Biochemist: The target is bleomycin resistance protein: MATIQFHTVTPILRIFSIPKADEFYLDYLGFTTDWSHRFSPDLPLYRQVSRGGLVLHLSEHHGDGSPGVHVRVTMTGLEAFHAELEGKKYGYLRPGIEEGHAEGAREMAVMDPFGNRITFCEGGES

The starting binder is a nanobody: QVQLQESGGGLVAAGGSLRLSCAASGNTHSILATGWYRQAPGKERELVASILFTGATDYADSVKGRFTISRDNAKNTVYLAMASLKPEDTAVYYCAALVPRSGEYDFSNEKDIDYWGQGTQVTVSS

Modelled complex:
Amino acid sequence: MATIQFHTVTPILRIFSIPKADEFYLDYLGFTTDWSHRFSPDLPLYRQVSRGGLVLHLSEHHGDGSPGVHVRVTMTGLEAFHAELEGKKYGYLRPGIEEGHAEGAREMAVMDPFGNRITFCEGGES
Amino acid sequence: QVQLQESGGGLVAAGGSLRLSCAASGNTHSILATGWYRQAPGKERELVASILFTGATDYADSVKGRFTISRDNAKNTVYLAMASLKPEDTAVYYCAALVPRSGEYDFSNEKDIDYWGQGTQVTVSS
């Protein structure tokens, strides 16, 4: 019987402006662009961005996802990441570390300019 | 390596329909986008349509509303359903595919295409 192994998930997040996505994902959250694709120069972009083990796809395509997706990401180093973001003055965002839903869990939520939400979670692993 | 094989071309009366197939073999899991170009006699190759690995589709203006691109992942096959055919649609139709690589690239740029099929002739008689 073959062994079933799940490895990663790659969320596809809907975006509506490349410059605003770059400010948030690249300059603020510290992601790197891995590759980008268009059908032609005036048509929607599809892009892979990553930081460490976290890979996201960003899509201007109407059919690739709903606006307002909420993604939860488990991680370590949440206090260090929070300090990094505090050192960057991105708009009026001041995300704080709050208690998570599981005992001992800590989390920090950010919202991109398009209404997508990413919650970074540390602890509470089971 | 990926190999692409077109089929389904032929002779059809104006107003008629055809469905082209592009069967992919080899390392097909690396394909980001598959689509179609066409070349009429004495003309340069022109973009027709593409489908992204997510299912998102795009079309050249000249075929929008008449052609439909679709994919059967189980068969690794992309289809181009062509309806309301006109004599101007007469051309050799080429399947094209590209894989992700660093940087930005467009399906509309022939030099960005990584794999080409051999072509299938479509002739629309008046």
């Amino acid at each position: 019987m073959a062994t079933i192994q799940f490895h990663t998930v790659t969320p596809i997040l809907r975006i509506f402006s490349i410059p605003k996505a770059d400010e948030f994902y690249l300059d603020y959250l510290g992601f790197t662009t891995d590759w980008s694709h268009r059908f032609s120069p005036d048509l929607p972009l599809y892009r892979q961005v990553s930081r460490g083990g976290l890979v996201l796809h960003l899509s201007e395509h109407h059919g690739d996802g709903s606006p307002g997706v909420h993604v939860r990401v488990t991680m370590t180093g949440l206090e260090a990441f929070h300090a990094e973001l505090e050192g960057k003055k991105y708009g009026y965002l001041r995300p704080g570390i709050e208690e998570g839903h599981a005992e001992g869990a800590r989390e920090m939520a950010v919202m991109d300019p398009f209404g997508n939400r990413i919650t970074f979670c540390e602890g509470g692993e089971s | 390596q990926v190999q692409l094989q077109e089929s389904g071309g032929g002779l059809v009366a104006a107003g008629g329909s055809l469905r082209l197939s592009c069967a992919a073999s080899g390392n097909t899991h690396s394909i980001l986008a598959t689509g179609w170009y066409r070349q009429a006699p004495g003309k340069e190759r022109e973009l027709v349509a593409s489908i992204l690995f997510t299912g998102a589709t795009d079309y050249a203006d000249s075929v929008k509303g008449r052609f439909t691109i679709s994919r059967d992942n189980a068969k690794n096959t992309v289809y181009l359903a062509m309806a309301s055919l006109k004599p101007e649609d007469t051309a050799v139709y080429y399947c094209a595919a590209l894989v992700p690589r660093s940087g930005e690239y467009d399906f509309s740029n022939e030099k960005d295409i990584d794999y080409w099929g051999q072509g299938t002739q479509v002739t629309v008689s008046s």

How does it sit?

Structural biologist: Numbering each chain sequentially, the binder's CDR3 pairs backbone to backbone with target Ser36, Arg38 and Phe39, along a strand and the following loop. CDR1 rests on target Trp35 and His37, while CDR2 reaches Phe39, Tyr46, His57, His61 and Asp64. All structures and effects here come from a computer model's assessment of the interface, with nothing measured in a laboratory.

Biochemist: The first trial combines Phe53Arg in CDR2 with Phe107Tyr in CDR3. What do those rings touch?

Structural biologist: Phe53 lies against target Tyr46 and His57. Phe107 rests on target Phe39 and makes backbone hydrogen bonds with Arg38 and Phe39. Predicted affinity falls sharply, and no reliable pose emerges. A charge among aromatic rings could be costly, but so could the added hydroxyl.

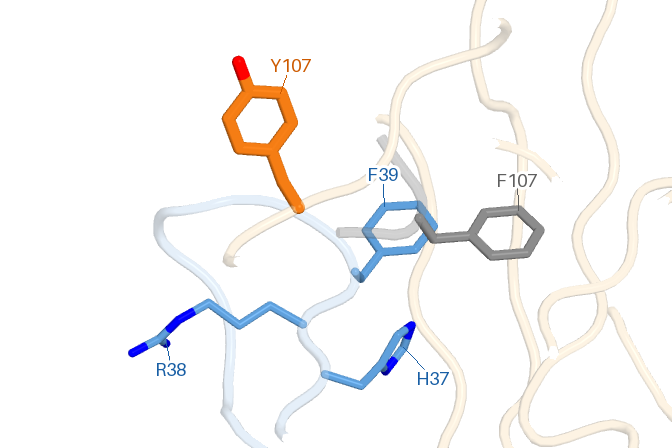
Phe107Tyr, laid onto the earlier pose, near target His37, Arg38 and Phe39, with the old side chain gray, the new one orange and the target blue. The close-ups each come from a single predicted structure, whose polar contacts are dashed; a bond that most other predictions lack is treated as absent in the text.

Biochemist: What about Ala56Ser in CDR2?

Structural biologist: Ala56 touches target His61. Predicted binding is essentially unchanged. Serine keeps that contact and hydrogen bonds to target Asp64, but binder Thr54 loses its own bond to Asp64, so the exchange probably cancels out.

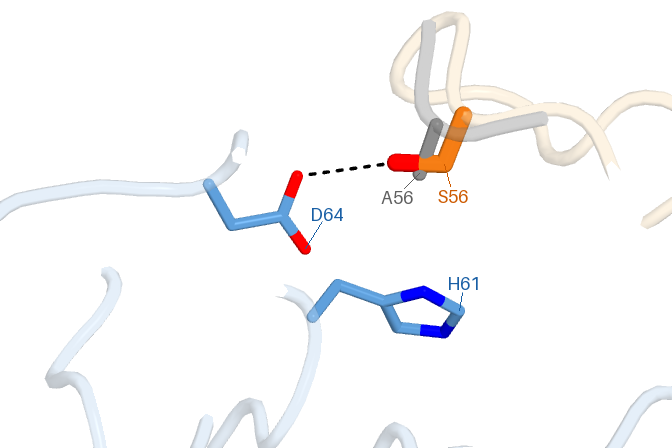
Ala56Ser with target His61 and Asp64.

Biochemist: And Leu52Phe with Phe53Tyr?

Structural biologist: Leu52 nestles against target His37 and Tyr46, beside Phe53 on target Tyr46 and His57. Predicted binding is greatly reduced, and the model cannot place the binder with confidence. Both side chains grow, so crowding is plausible.

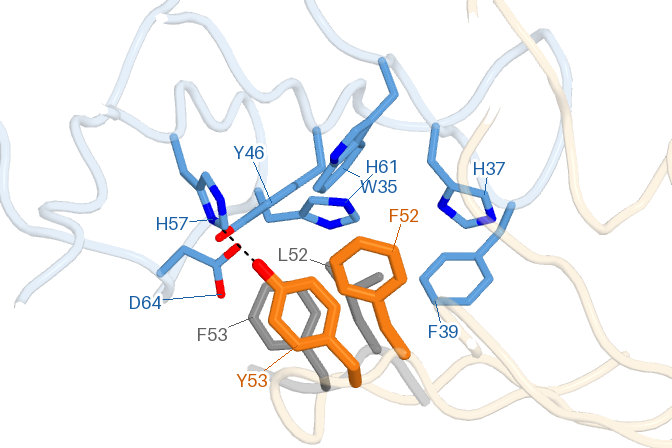
Leu52Phe and Phe53Tyr near target His37, Tyr46 and His57.

Biochemist: What does Ser108Thr do in CDR3?

Structural biologist: Ser108 touches target Ser40 and shares a backbone hydrogen bond with Phe39. Predicted affinity decreases steeply, leaving no dependable pose. Threonine adds only a methyl group, but branching so near the backbone may disturb that pairing.

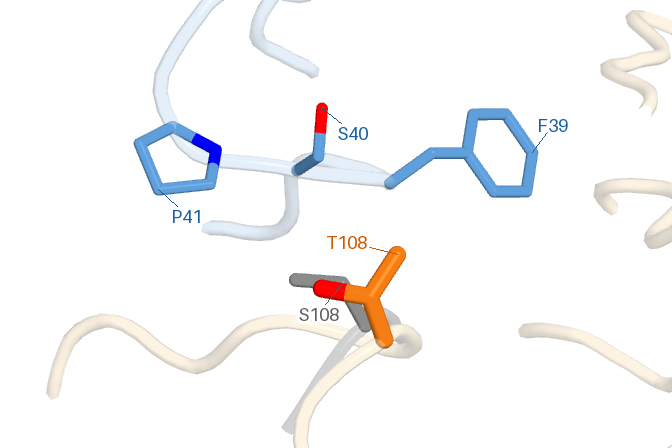
Ser108Thr near target Phe39, Ser40 and Pro41.

Biochemist: Suppose Ser108Thr comes with Gly103Tyr.

Structural biologist: Gly103 pairs with the backbone of target Ser36, as Ser108 does with Phe39. Predicted affinity falls, though less than with Ser108Thr alone. Both backbone bonds disappear, as does the one from binder Phe107 to target Arg38, which suggests the loop pairs less well. The contacts don't explain why tyrosine softens the loss.

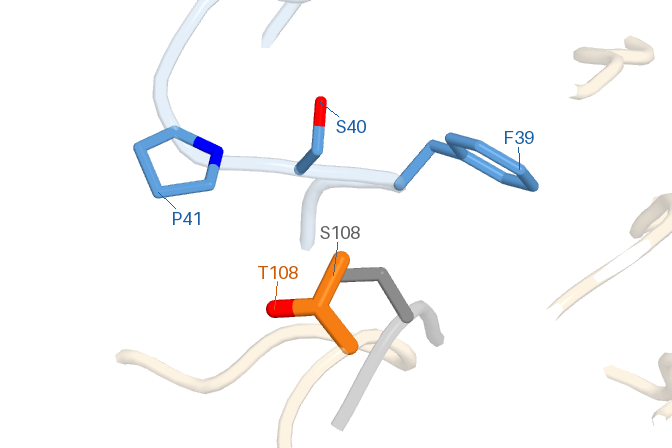
Ser108Thr beside target Phe39, Ser40 and Pro41.

Biochemist: How about Leu32Asn in CDR1 with Asp58Arg in CDR2?

Structural biologist: Leu32 covers target Trp35 and His37, and Asp58 meets target Phe39 and Leu43. There is a large decrease in predicted affinity, with no trustworthy pose. Either losing a hydrophobic contact or introducing a long, positive side chain could be responsible.

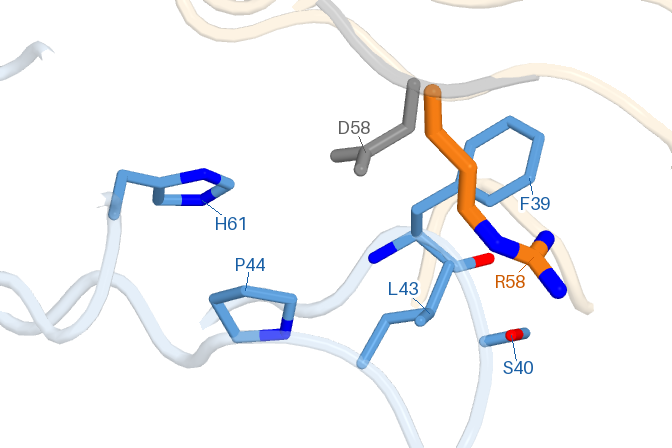
Asp58Arg, laid onto the earlier pose, near target Phe39, Leu43 and His61.

Biochemist: And Leu52Tyr alone?

Structural biologist: This replaces the leucine against target His37 and Tyr46. Predicted affinity falls a long way, and the placement is uncertain. Together with the phenylalanine variant, this suggests an aromatic ring fits poorly there.

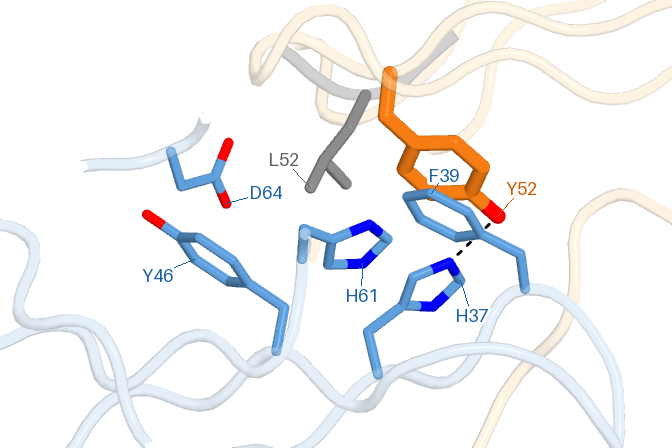
Leu52Tyr near target His37, Phe39 and Tyr46.

Biochemist: What happens with Ala33Val in CDR1 and Tyr105Asn in CDR3?

Structural biologist: Ala33 only grazes target His37. Tyr105 lies on target Trp35 and His37, with backbone bonds to Ser36 and Arg38. Predicted affinity rises, and this variant becomes the current lead. Val33 now packs against His37, while Asn105 gives up the ring contacts and the Arg38 bond but adds a hydrogen bond to the Ser36 backbone. Fuller packing or the new bond might explain the gain.

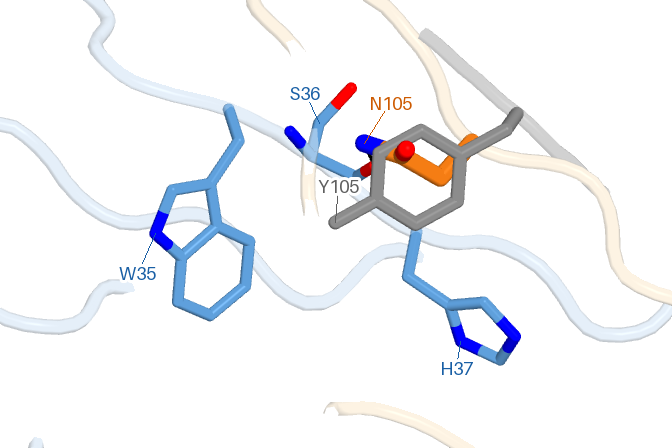
Tyr105Asn with target Trp35, Ser36 and His37.

Biochemist: From there, what about Asn105Asp with Ser108Met?

Structural biologist: Asn105 holds the backbone of target Ser36, while Ser108 has no consistent contact in this design. Predicted binding is reduced. The pose shifts, Met108 reaches target His37 and Arg38, and both Asp105 and binder Gly103 lose their bonds to Ser36. Aspartate lacks asparagine's side-chain hydrogen bond donor, which may matter, though methionine could also drive the shift.

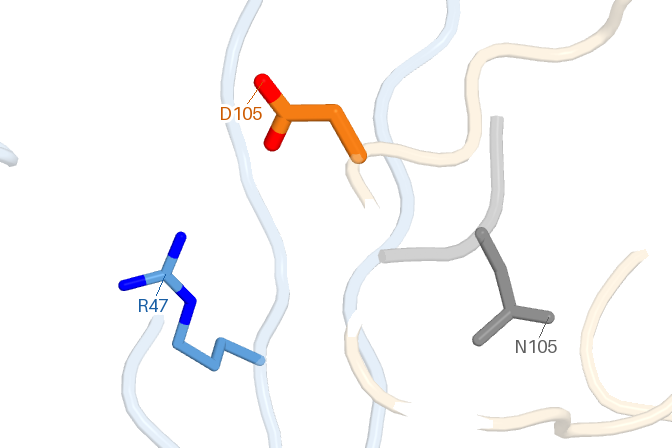
Asn105Asp near target Arg47, with the old binder laid onto the new pose.

Biochemist: And Thr57Val in CDR2 with Pro100Val in CDR3?

Structural biologist: Thr57 brushes target Phe39, and Pro100 sits on target Trp35. Predicted affinity decreases. The valines make much the same contacts, but binder Glu104 loses a salt bridge to target Arg38, and binder Gly103 gains a backbone bond to target Asp34. Perhaps proline helps hold CDR3 in shape.

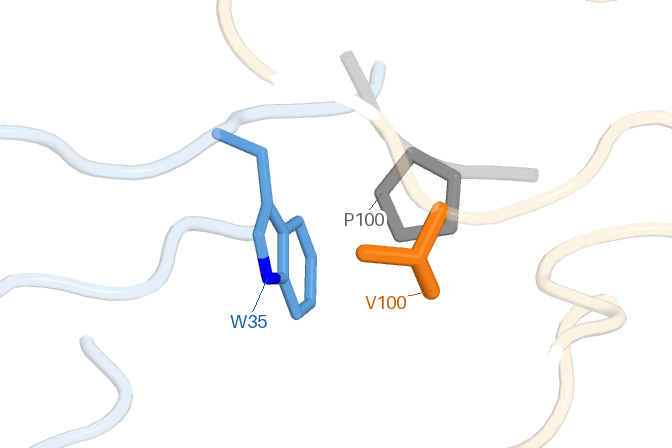
Pro100Val against target Trp35.

Biochemist: What does Asp106Gln do?

Structural biologist: Asp106, in CDR3, hardly reaches target Arg38 and Phe39. Predicted binding is improved, making this the current lead. Glutamine packs against target Ser40 and Pro41, and binder Ser108 gains hydrogen bonds to the target Phe39 backbone. The longer, neutral side chain seems to seat CDR3 better against the target's loop.

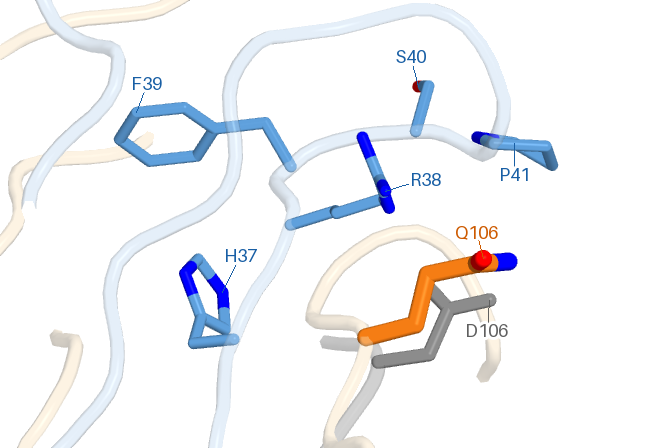
Asp106Gln beside target Arg38, Phe39, Ser40 and Pro41.

Biochemist: And nearby, Glu104Tyr?

Structural biologist: In the current lead, Glu104 makes only glancing contact with target Ser36. Predicted affinity holds steady. Tyrosine lies against target Arg38 and Leu45, but that packing apparently adds little, so it isn't kept.

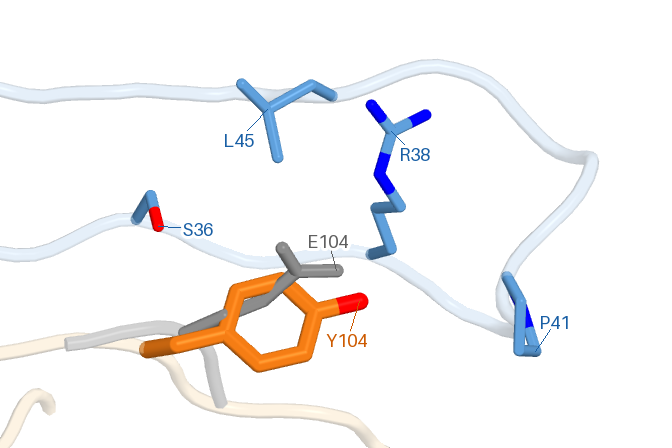
Glu104Tyr with target Ser36, Arg38 and Leu45.

Biochemist: What about Ala56Ser with Asn105Leu?

Structural biologist: Ala56 touches target His61. Asn105 here touches target His37, pairs with the Ser36 and Arg38 backbone, and makes its extra bond to Ser36. Predicted binding is about the same. Ser56 meets target Phe39, and Leu105 keeps only the backbone pairing, suggesting that this matters more than the amide's bond.

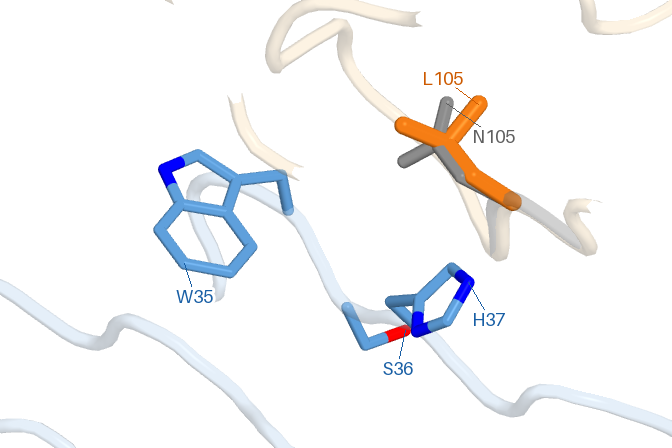
Asn105Leu beside target Trp35, Ser36 and His37.

Biochemist: And Asn105Leu with Gln106Asp?

Structural biologist: Asn105 holds the target strand, and Gln106 rests on target Ser40 and Pro41. Predicted affinity falls. Leu105 still pairs with the strand, but Asp106 only skims the target, and binder Ser108 loses its bonds to target Phe39. Since leucine was tolerated before, the return of aspartate is the likelier cause.

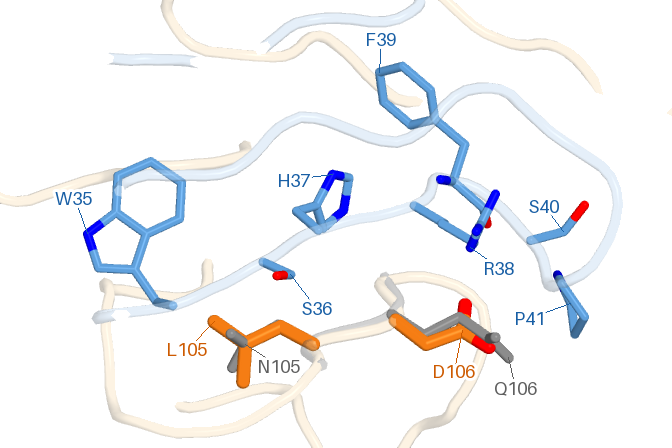
Asn105Leu and Gln106Asp along target Trp35 through Pro41.

Biochemist: How do Val33Pro and Leu52Val fare?

Structural biologist: Val33 contacts target His37, and Leu52 contacts target Tyr46. Predicted binding is severely reduced. Both new residues touch His37, but position 52 leaves Tyr46, and binder Leu32 comes off target Trp35 and His37. Proline may distort CDR1, or valine may be too short.

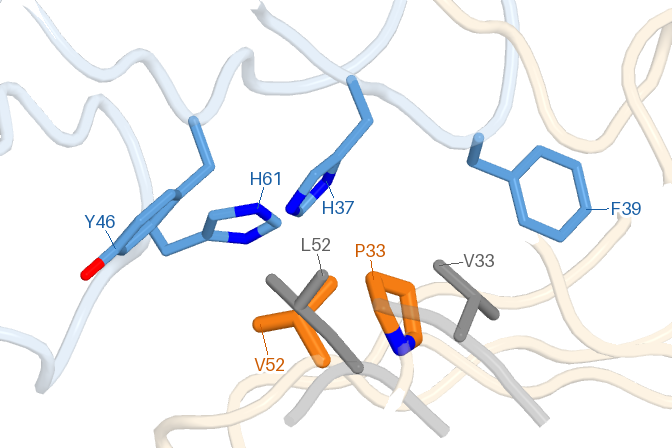
Leu52Val and Val33Pro near target His37, Phe39 and Tyr46.

Biochemist: What of Thr57Pro with Gln106Arg?

Structural biologist: Thr57 has no persistent contact, while Gln106 lies on target Ser40 and Pro41. Predicted binding is effectively unchanged. Pro57 stays clear of the target and Arg106 still reaches Pro41, so another long side chain seems acceptable there.

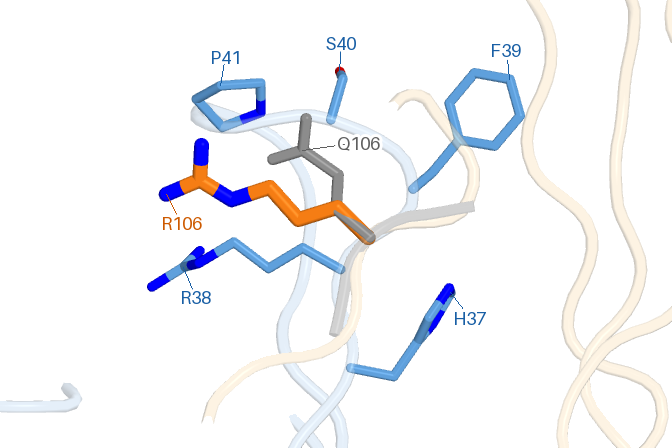
Gln106Arg near target Ser40 and Pro41.

Biochemist: And Ile51Val with Asp58Tyr, both in CDR2?

Structural biologist: Ile51 makes no regular contact, and Asp58 meets target Phe39 and Leu43. Predicted affinity stays level. Val51 grazes Phe39, and Tyr58 keeps aspartate's partners, so the negative charge appears dispensable. The current lead stands.

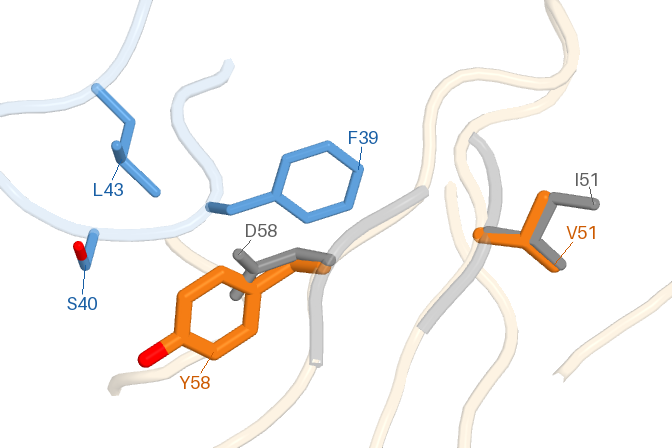
Asp58Tyr and Ile51Val near target Phe39, Ser40 and Leu43.

Biochemist: What about Ser50Gly with Phe53Ile?

Structural biologist: Ser50, in CDR2, touches target Phe39, while Phe53 now spans target Trp35, Tyr46 and His57. Predicted affinity increases, and this becomes the current lead. Both new residues make only light contact, but binder Leu32 gains target Tyr46, Val33 gains target Phe39, and the Phe107 backbone bonds to target His37. Trimming CDR2 may let its neighbors settle closer, though neither substitution can be credited alone.

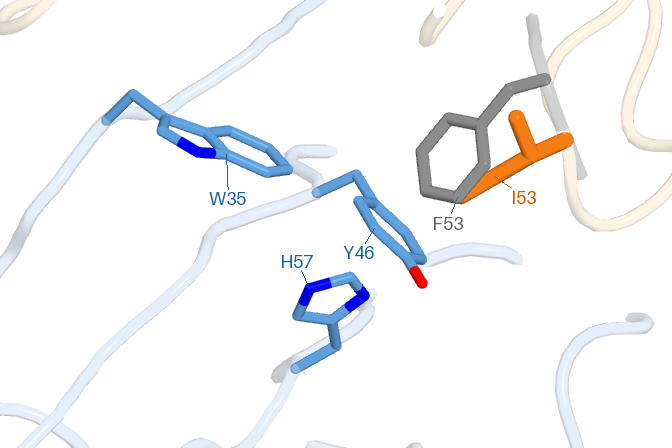
Phe53Ile with target Trp35, Tyr46 and His57.

Biochemist: Which design is best overall?

Structural biologist: That one, carrying Ala33Val, Ser50Gly, Phe53Ile, Tyr105Asn and Asp106Gln. Its interface is confidently modelled, and predicted binding is greatly improved over the start. Its sequence is: QVQLQESGGGLVAAGGSLRLSCAASGNTHSILVTGWYRQAPGKERELVAGILITGATDYADSVKGRFTISRDNAKNTVYLAMASLKPEDTAVYYCAALVPRSGENQFSNEKDIDYWGQGTQVTVSS

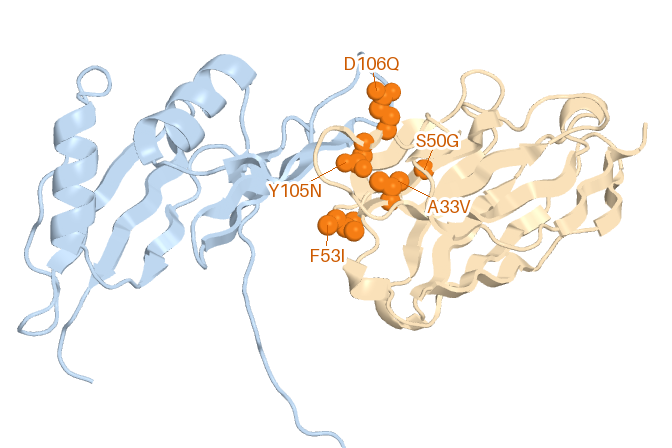
The final complex, with the target pale blue, the binder pale orange and the side chains that differ from the start as orange spheres.

Biochemist: So what does this target want from a binder?

Structural biologist: The predictions favor aliphatic side chains against the target's Trp35, His37, Phe39 and Tyr46, supplied by binder Leu32, Val33, Leu52, Leu98 and Pro100. Binder Thr54 adds a hydrogen bond to target Asp64, and Gly50 with Ile53 is preferred to the bulkier original pair.

They also favor a CDR3 that hydrogen bonds along target Ser36 through Ser40, using binder Gly103, Asn105, Phe107 and Ser108. Position 105 appears to accept asparagine or leucine, and position 106 a long side chain that reaches target Pro41.

The clearest things to avoid in the binder are tyrosine at 52, threonine at 108 and aspartate at 106. Replacing Leu32, Gly103 or Pro100, or putting proline at 33 or aspartate at 105, also looks risky, although those changes appear only in pairs.